Designing a nanobody against bacterial PurS

The target is PurS, a subunit of bacterial phosphoribosylformylglycinamidine synthase. The site combines a strand with a helix, and both mix acidic side chains with nonpolar ones. A binder must cover the nonpolar surface while compensating the charged and backbone groups that it takes out of water.

Target sequence: MKVRVHVQRRPGIADPEGSTTAQALRSLGFDGVQEVSIGRAIDVEVATDDAGSALDQVEAMCKQLLTNPVLEDFDLEVLA

Starting nanobody: QVQLVESGGGLVQAGGSLRLSCAASRRTFRILVTAWFRQAPGKEREFVAKIRSNGRITTYGDSVKGRFTISRDKGKNTVYLQMDSLKPEDTAVYYCAASETYSSRPYRINPNYWGQGTQVTVSS

Predicted starting complex, target first:
């Protein structure tokens, strides 16, 4: 099964890439840009046909490696 | 398309119990979290409880912790909310919600589907 991990910074954590991007967009004339938030997507393929097992494994991977538990939150979805 | 149907609401005296049911119209592996929310008149919708599709991981709102229990029927597409030690403050329309995502944030739900709600009224 394929699990998609959406990683984003926690509320209140600085996002310098997002802030820099917002400024650049305003400089290009997109004056209405209030905030840019930048995250990442990680697709993990797990050798199981049980969605619960796939989620348990990928959640553990997130906590141990794929995300920074101090700075980031993650959302999981099963694609197939 | 998944449809959620709540049942089991009604009128109960303070200190009493009710059991709500949320039945899903079809089985789908895409539903990862089922949750209960409630909304009292003039108030914002409040998170009550959530359960993962595996039935083992549960989370409760602070106002119901220790009094409410969320559970899942392994053989059916049904999630239950057992409400014990009910208070007049628990009076609300209770909504079942389901999400195709699982969030690392304890109280965060990104619902894809909502039921129409069932009224719970707790008299003093």

Each chain is numbered sequentially, without an antibody numbering scheme. All structures are modelled, and all outcomes are computed from them rather than measured.

At the start, the binder's CDR3 loop pairs with the target strand through backbone hydrogen bonds, Tyr102 to target Leu76 and Ser104 to target Phe74. Binder Arg105 forms a salt bridge with target Asp73, as does Arg52, in CDR2, with target Asp56 and Glu59 on the helix. From CDR1, Phe29 and Leu32 rest against target Val78. Each round makes changes to the working design, the best binder so far.

1. With valine in place of Arg30 and tryptophan in place of Thr101, the complex is predicted to be less tight than with the starting design. Binder Arg30 only grazes target Val78 and Leu79, and Thr101 grazes target Leu76 and Glu77. The variant cannot be placed reliably, and such light contacts do not explain the decline. Neither change is kept.

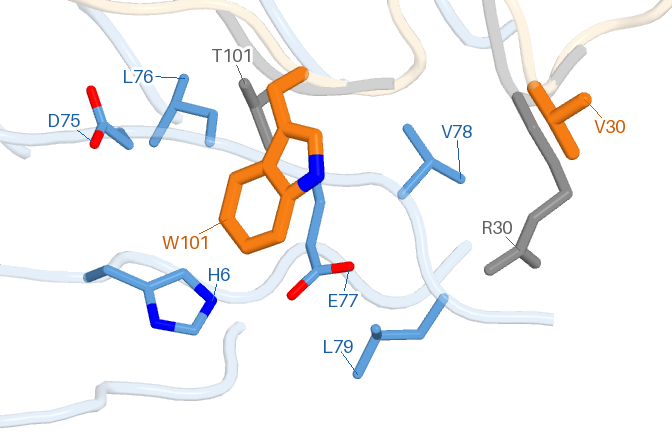
Binder changes Thr101 to tryptophan and Arg30 to valine, with old side chains gray, new ones orange, and target His6 and Asp75 through Leu79 blue. Only one of the repeated predictions is pictured each time, with dashes for its possible hydrogen bonds; only those that persist from model to model count as bonds in the text.

2. Glutamate in place of Arg52 and threonine in place of Ser104 give what is expected to be a far poorer binder. No dependable pose emerges. Glutamate would probably repel target Asp56 and Glu59, the arginine's partners, and threonine's extra methyl may crowd the spot where serine meets target Phe74. The starting design stays.

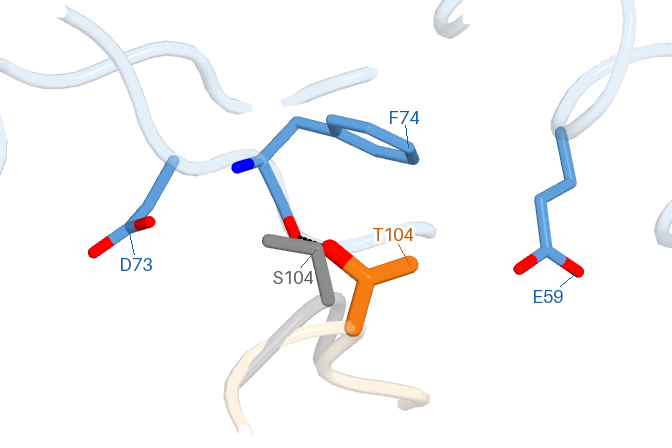
Threonine in place of binder Ser104, with target Glu59, Asp73 and Phe74.

3. For tyrosine in place of Thr101 and isoleucine in place of Tyr102, the model expects binding to rise. Where threonine made little contact, Tyr101 lies against target His6, Asp75 and Glu77. Ile102 gives up the old hydrogen bond to target Glu59, but meets target Leu55 and preserves the backbone bond to Leu76. The broad ring and the nonpolar pairing seem to outweigh the losses, which include CDR1 packing against target Glu77 and Val78. Both changes enter the working design.

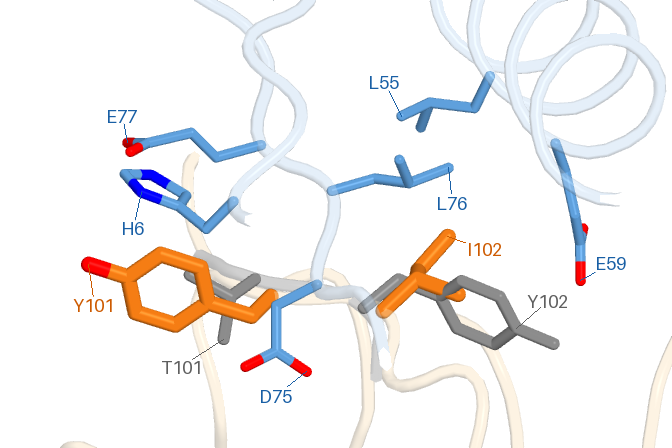
Tyrosine in place of binder Thr101 and isoleucine in place of Tyr102, with target His6, Leu55, Glu59 and Asp75 through Glu77.

4. The variant with arginine in place of Tyr101 and glycine in place of Ser104 is predicted to bind less tightly than the working design. Arg101 still touches target His6 and Asp75 and forms a salt bridge with Glu77. Gly104 retains backbone pairing with target Phe74 but loses serine's side-chain hydrogen bond and packing, while binder Arg105 comes near the like-charged target Arg10. These costs may exceed the new bridge's worth, and the changes are dropped.

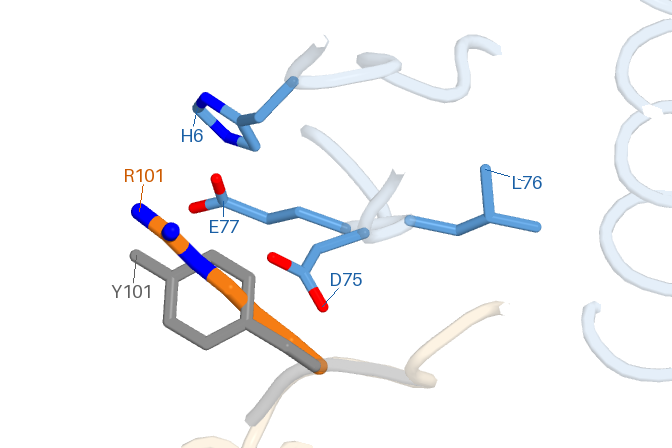
Arginine in place of binder Tyr101, with target His6 and Asp75 through Glu77.

5. Tyrosine in place of Arg52 and asparagine in place of Ser103 make a predicted binder far poorer than the working design, which stands. Binder Arg52 pairs with target Glu59, and Ser103 hydrogen-bonds to target Asp75. The new arrangement is uncertain, but neutral tyrosine cannot supply the salt bridge, and asparagine may be too long to copy serine's bond.

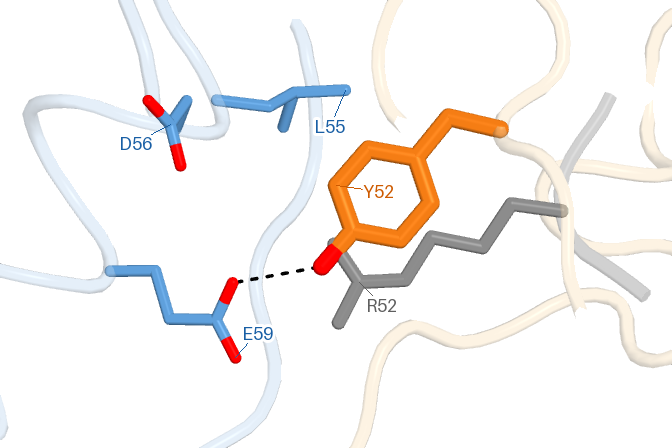
Tyrosine in place of binder Arg52, with target Leu55, Asp56 and Glu59.

6. For alanine in place of Arg56 and proline in place of Ser103, the model expects binding to fall sharply. It finds no convincing complex. Binder Arg56 has no consistent partner, so suspicion rests on proline, which lacks the hydroxyl that bonds to target Asp75 and could distort the paired backbone on either side. Both changes are discarded.

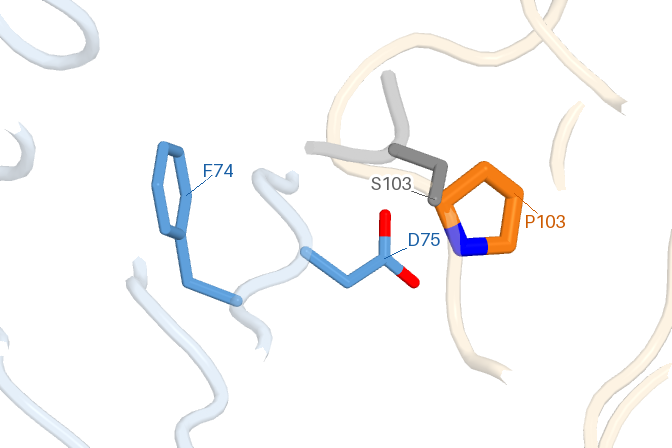
Proline in place of binder Ser103, with target Phe74 and Asp75.

7. With tryptophan in place of Ser103 and asparagine in place of Arg105, the computed complex is much less tight. Trp103 merely brushes target Phe74 and Asp75, losing serine's hydrogen bond, and Asn105 trades the salt bridge to target Asp73 for a hydrogen bond. Binder Tyr101 also loses its packing against target His6 and Glu77. New contacts, from binder Ile102 to target Leu76 and binder Arg108 to target Gln8 and Arg9, apparently cannot compensate. The working design is unchanged.

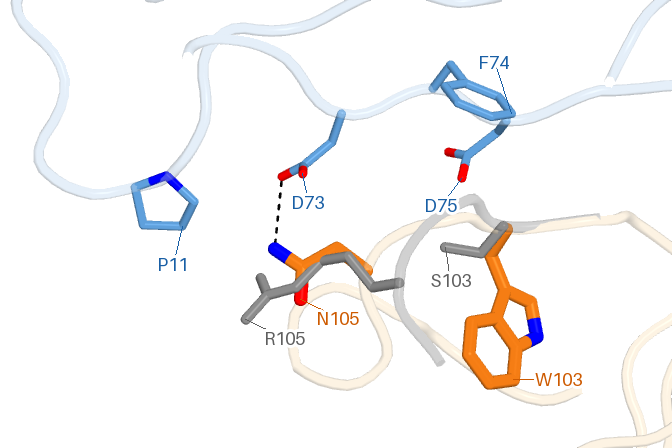
Tryptophan in place of binder Ser103 and asparagine in place of Arg105, with target Pro11 and Asp73 through Asp75.

8. Histidine in place of Ser103 and glutamine in place of Ser104 are expected to make a far poorer binder, and are not kept. The serines hydrogen-bond to target Asp75 and Phe74, whereas the variant's contacts are unresolved. Both replacements can also form hydrogen bonds, so the result suggests that size matters this close to the target strand.

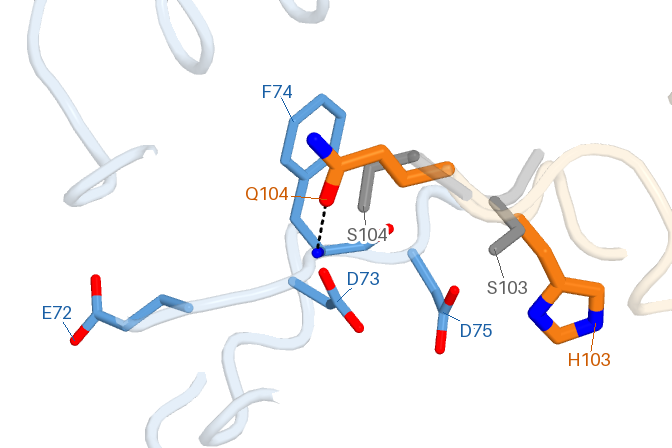
Histidine in place of binder Ser103 and glutamine in place of Ser104, with target Glu72 through Asp75.

9. For methionine in place of Ile102 and glycine in place of Ser104, predicted binding falls steeply. The variant has no trustworthy pose and is set aside. Glycine removes the side chain that engages target Phe74, and flexible methionine may sit less securely on target Leu55 than isoleucine does. Together they could loosen the backbone pairing.

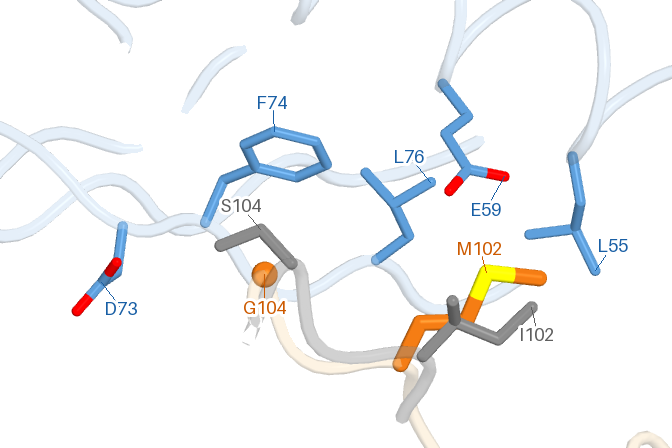
Methionine in place of binder Ile102 and glycine in place of Ser104, laid onto the earlier design's pose, with target Leu55, Phe74 and Leu76.

10. With valine in place of Tyr101 and tryptophan in place of Arg105, the complex is predicted to be far weaker. Its geometry is uncertain. Valine probably cannot span target His6, Asp75 and Glu77 as the ring does, and tryptophan offers no charge to target Asp73. Neither change goes forward.

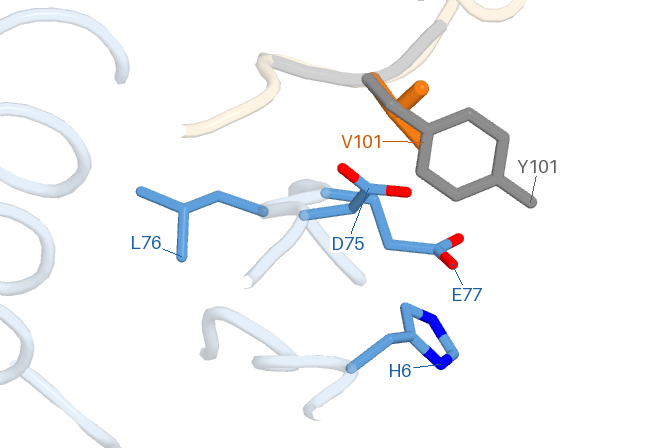
Valine in place of binder Tyr101, with target His6 and Asp75 through Glu77.

11. Glycine in place of Ser104 and aspartate in place of Asn110 yield a much poorer binder in the prediction. The model cannot settle on a pose. Serine's side-chain hold on target Phe74 is again removed, and because binder Asn110 skims target Asp75, an aspartate there may add repulsion. The working design remains.

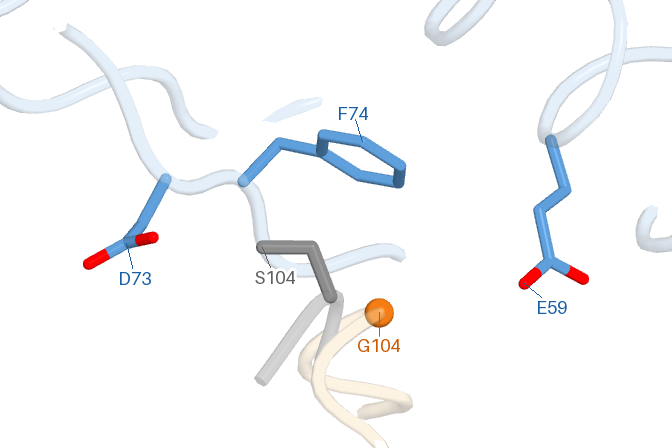
Glycine in place of binder Ser104, laid onto the earlier design's pose, with target Glu59, Asp73 and Phe74.

12. For phenylalanine in place of Asn54 and arginine in place of Ile57, the model expects binding to rise. Neither original CDR2 residue has a steady partner. Phe54 now covers target Ala51 and Gly52, whose small size plausibly lets a ring lie close to the helix. Arg57 forms salt bridges with target Asp56 and Glu59, although it also approaches the positive Lys63. Both changes are carried forward, and their separate contributions are unknown.

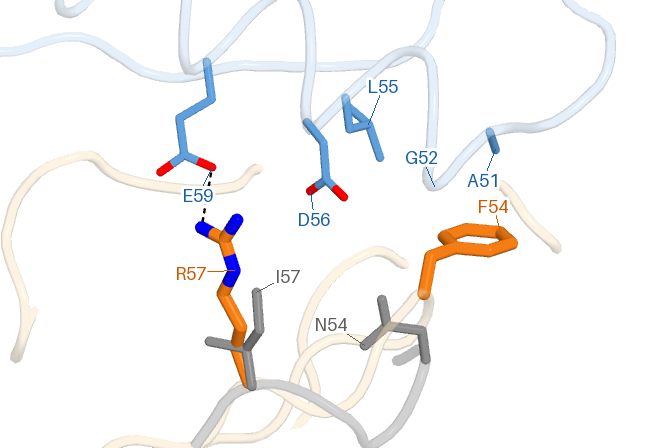
Phenylalanine in place of binder Asn54 and arginine in place of Ile57, with target Ala51, Gly52, Asp56 and Glu59.

13. With proline in place of Glu100 and valine in place of Ile109, the modelled complex is tighter, and both changes join the working design. The contacts do not explain why: binder position 100 grazes target Leu76 and Glu77 before and after, and position 109 has no steady partner in either form. Removing a negative charge near an acidic surface, or stiffening the loop, might help.

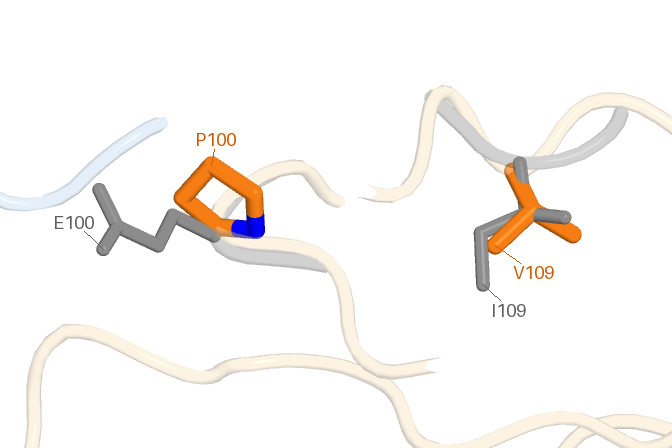
Proline in place of binder Glu100 and valine in place of Ile109, with no target residue close enough to draw.

14. Asparagine in place of Phe54 and threonine in place of Tyr101 give a far poorer predicted binder. Asn54 loses the contact with target Ala51 and Gly52, Thr101 only brushes the strand where tyrosine lay on target Asp75 and Glu77, and binder Leu32 no longer rests on target Val78. Restoring these starting residues suggests that at least one ring matters greatly, and the working design keeps both rings.

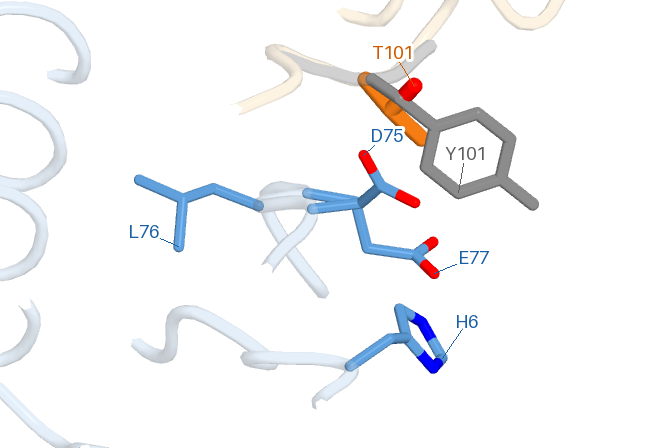
Threonine in place of binder Tyr101, with target His6 and Asp75 through Glu77.

15. For tryptophan in place of Phe54 and phenylalanine in place of Ser104, binding is expected to fall sharply. No reliable structure results, and the changes are dropped. Phenylalanine cannot make serine's side-chain bond to the backbone of target Phe74 and may obstruct strand pairing. Tryptophan could also fit poorly over target Ala51 and Gly52.

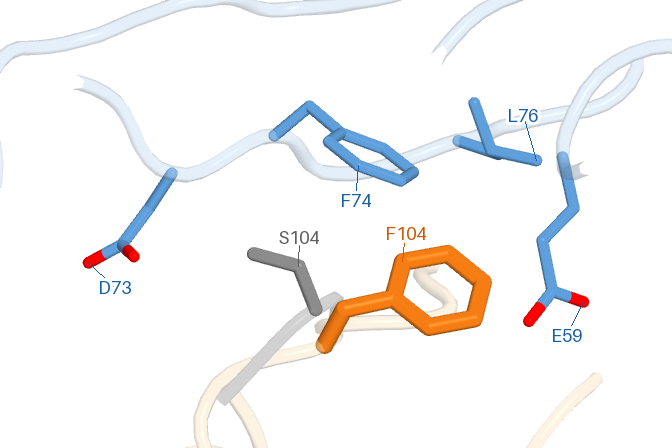
Phenylalanine in place of binder Ser104, with target Glu59, Asp73, Phe74 and Leu76.

16. The variant with threonine in place of Phe29 and valine in place of Arg108 is predicted to bind about as tightly as the working design. Packing against target Val78 dwindles to a light touch with Thr29, and Val108 loses arginine's salt bridge to target Asp75. These contacts appear dispensable, perhaps because binder Leu32 and Ser103 engage the same partners. The changes are not adopted.

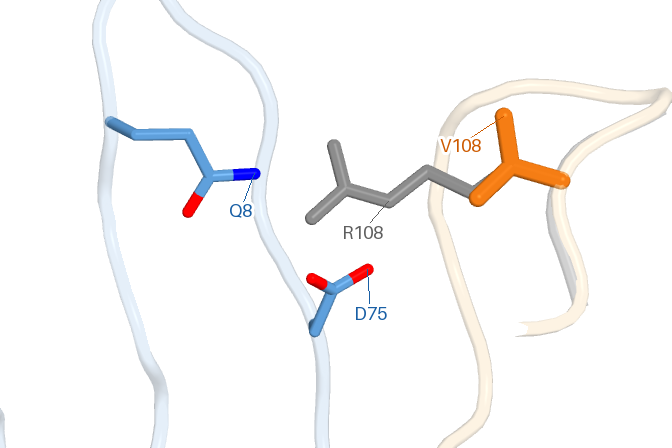
Valine in place of binder Arg108, with target Gln8 and Asp75.

The best design overall is that of round 13, which is predicted to bind far better than the start. It carries Phe54, Arg57, Pro100, Tyr101, Ile102 and Val109.

Final sequence: QVQLVESGGGLVQAGGSLRLSCAASRRTFRILVTAWFRQAPGKEREFVAKIRSFGRRTTYGDSVKGRFTISRDKGKNTVYLQMDSLKPEDTAVYYCAASPYISSRPYRVNPNYWGQGTQVTVSS

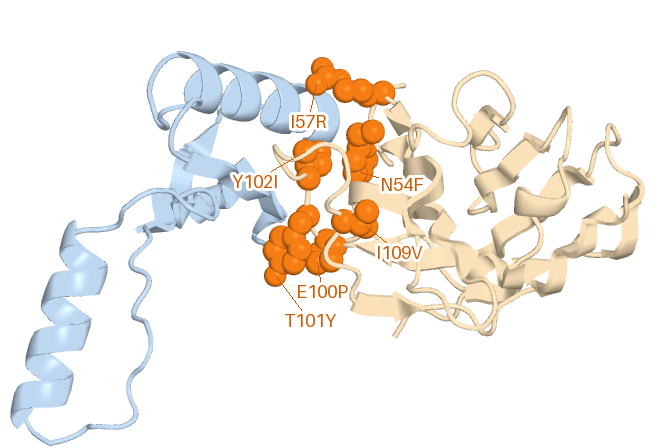
The whole final complex, with the target pale blue, the binder pale orange and side chains that differ from the start as orange spheres.

The predictions favor a binder that pairs its CDR3 backbone with target Phe74 and Leu76. Along this stretch they favor an aromatic ring at binder position 101, over target Asp75 and Glu77, and a branched nonpolar residue at 102, against target Leu55. Serines at 103 and 104 supply short hydrogen-bonding side chains, and Arg105 meets target Asp73. On the helix, the preferred arrangement is binder Phe54 over target Ala51 and Gly52, with binder Arg52 and Arg57 facing target Glu59. Binder Pro100 and Val109 are favored together despite little contact, while Phe29 and Arg108 seem replaceable.

Because the changes come in pairs, each single-position preference is an inference. Taken together, the predictions argue against bulk, proline or a missing side chain in the serine pair, against shrinking the rings at 54 and 101, against removing the positive charges at 52 and 105, and against bringing new acidic groups to this acidic surface.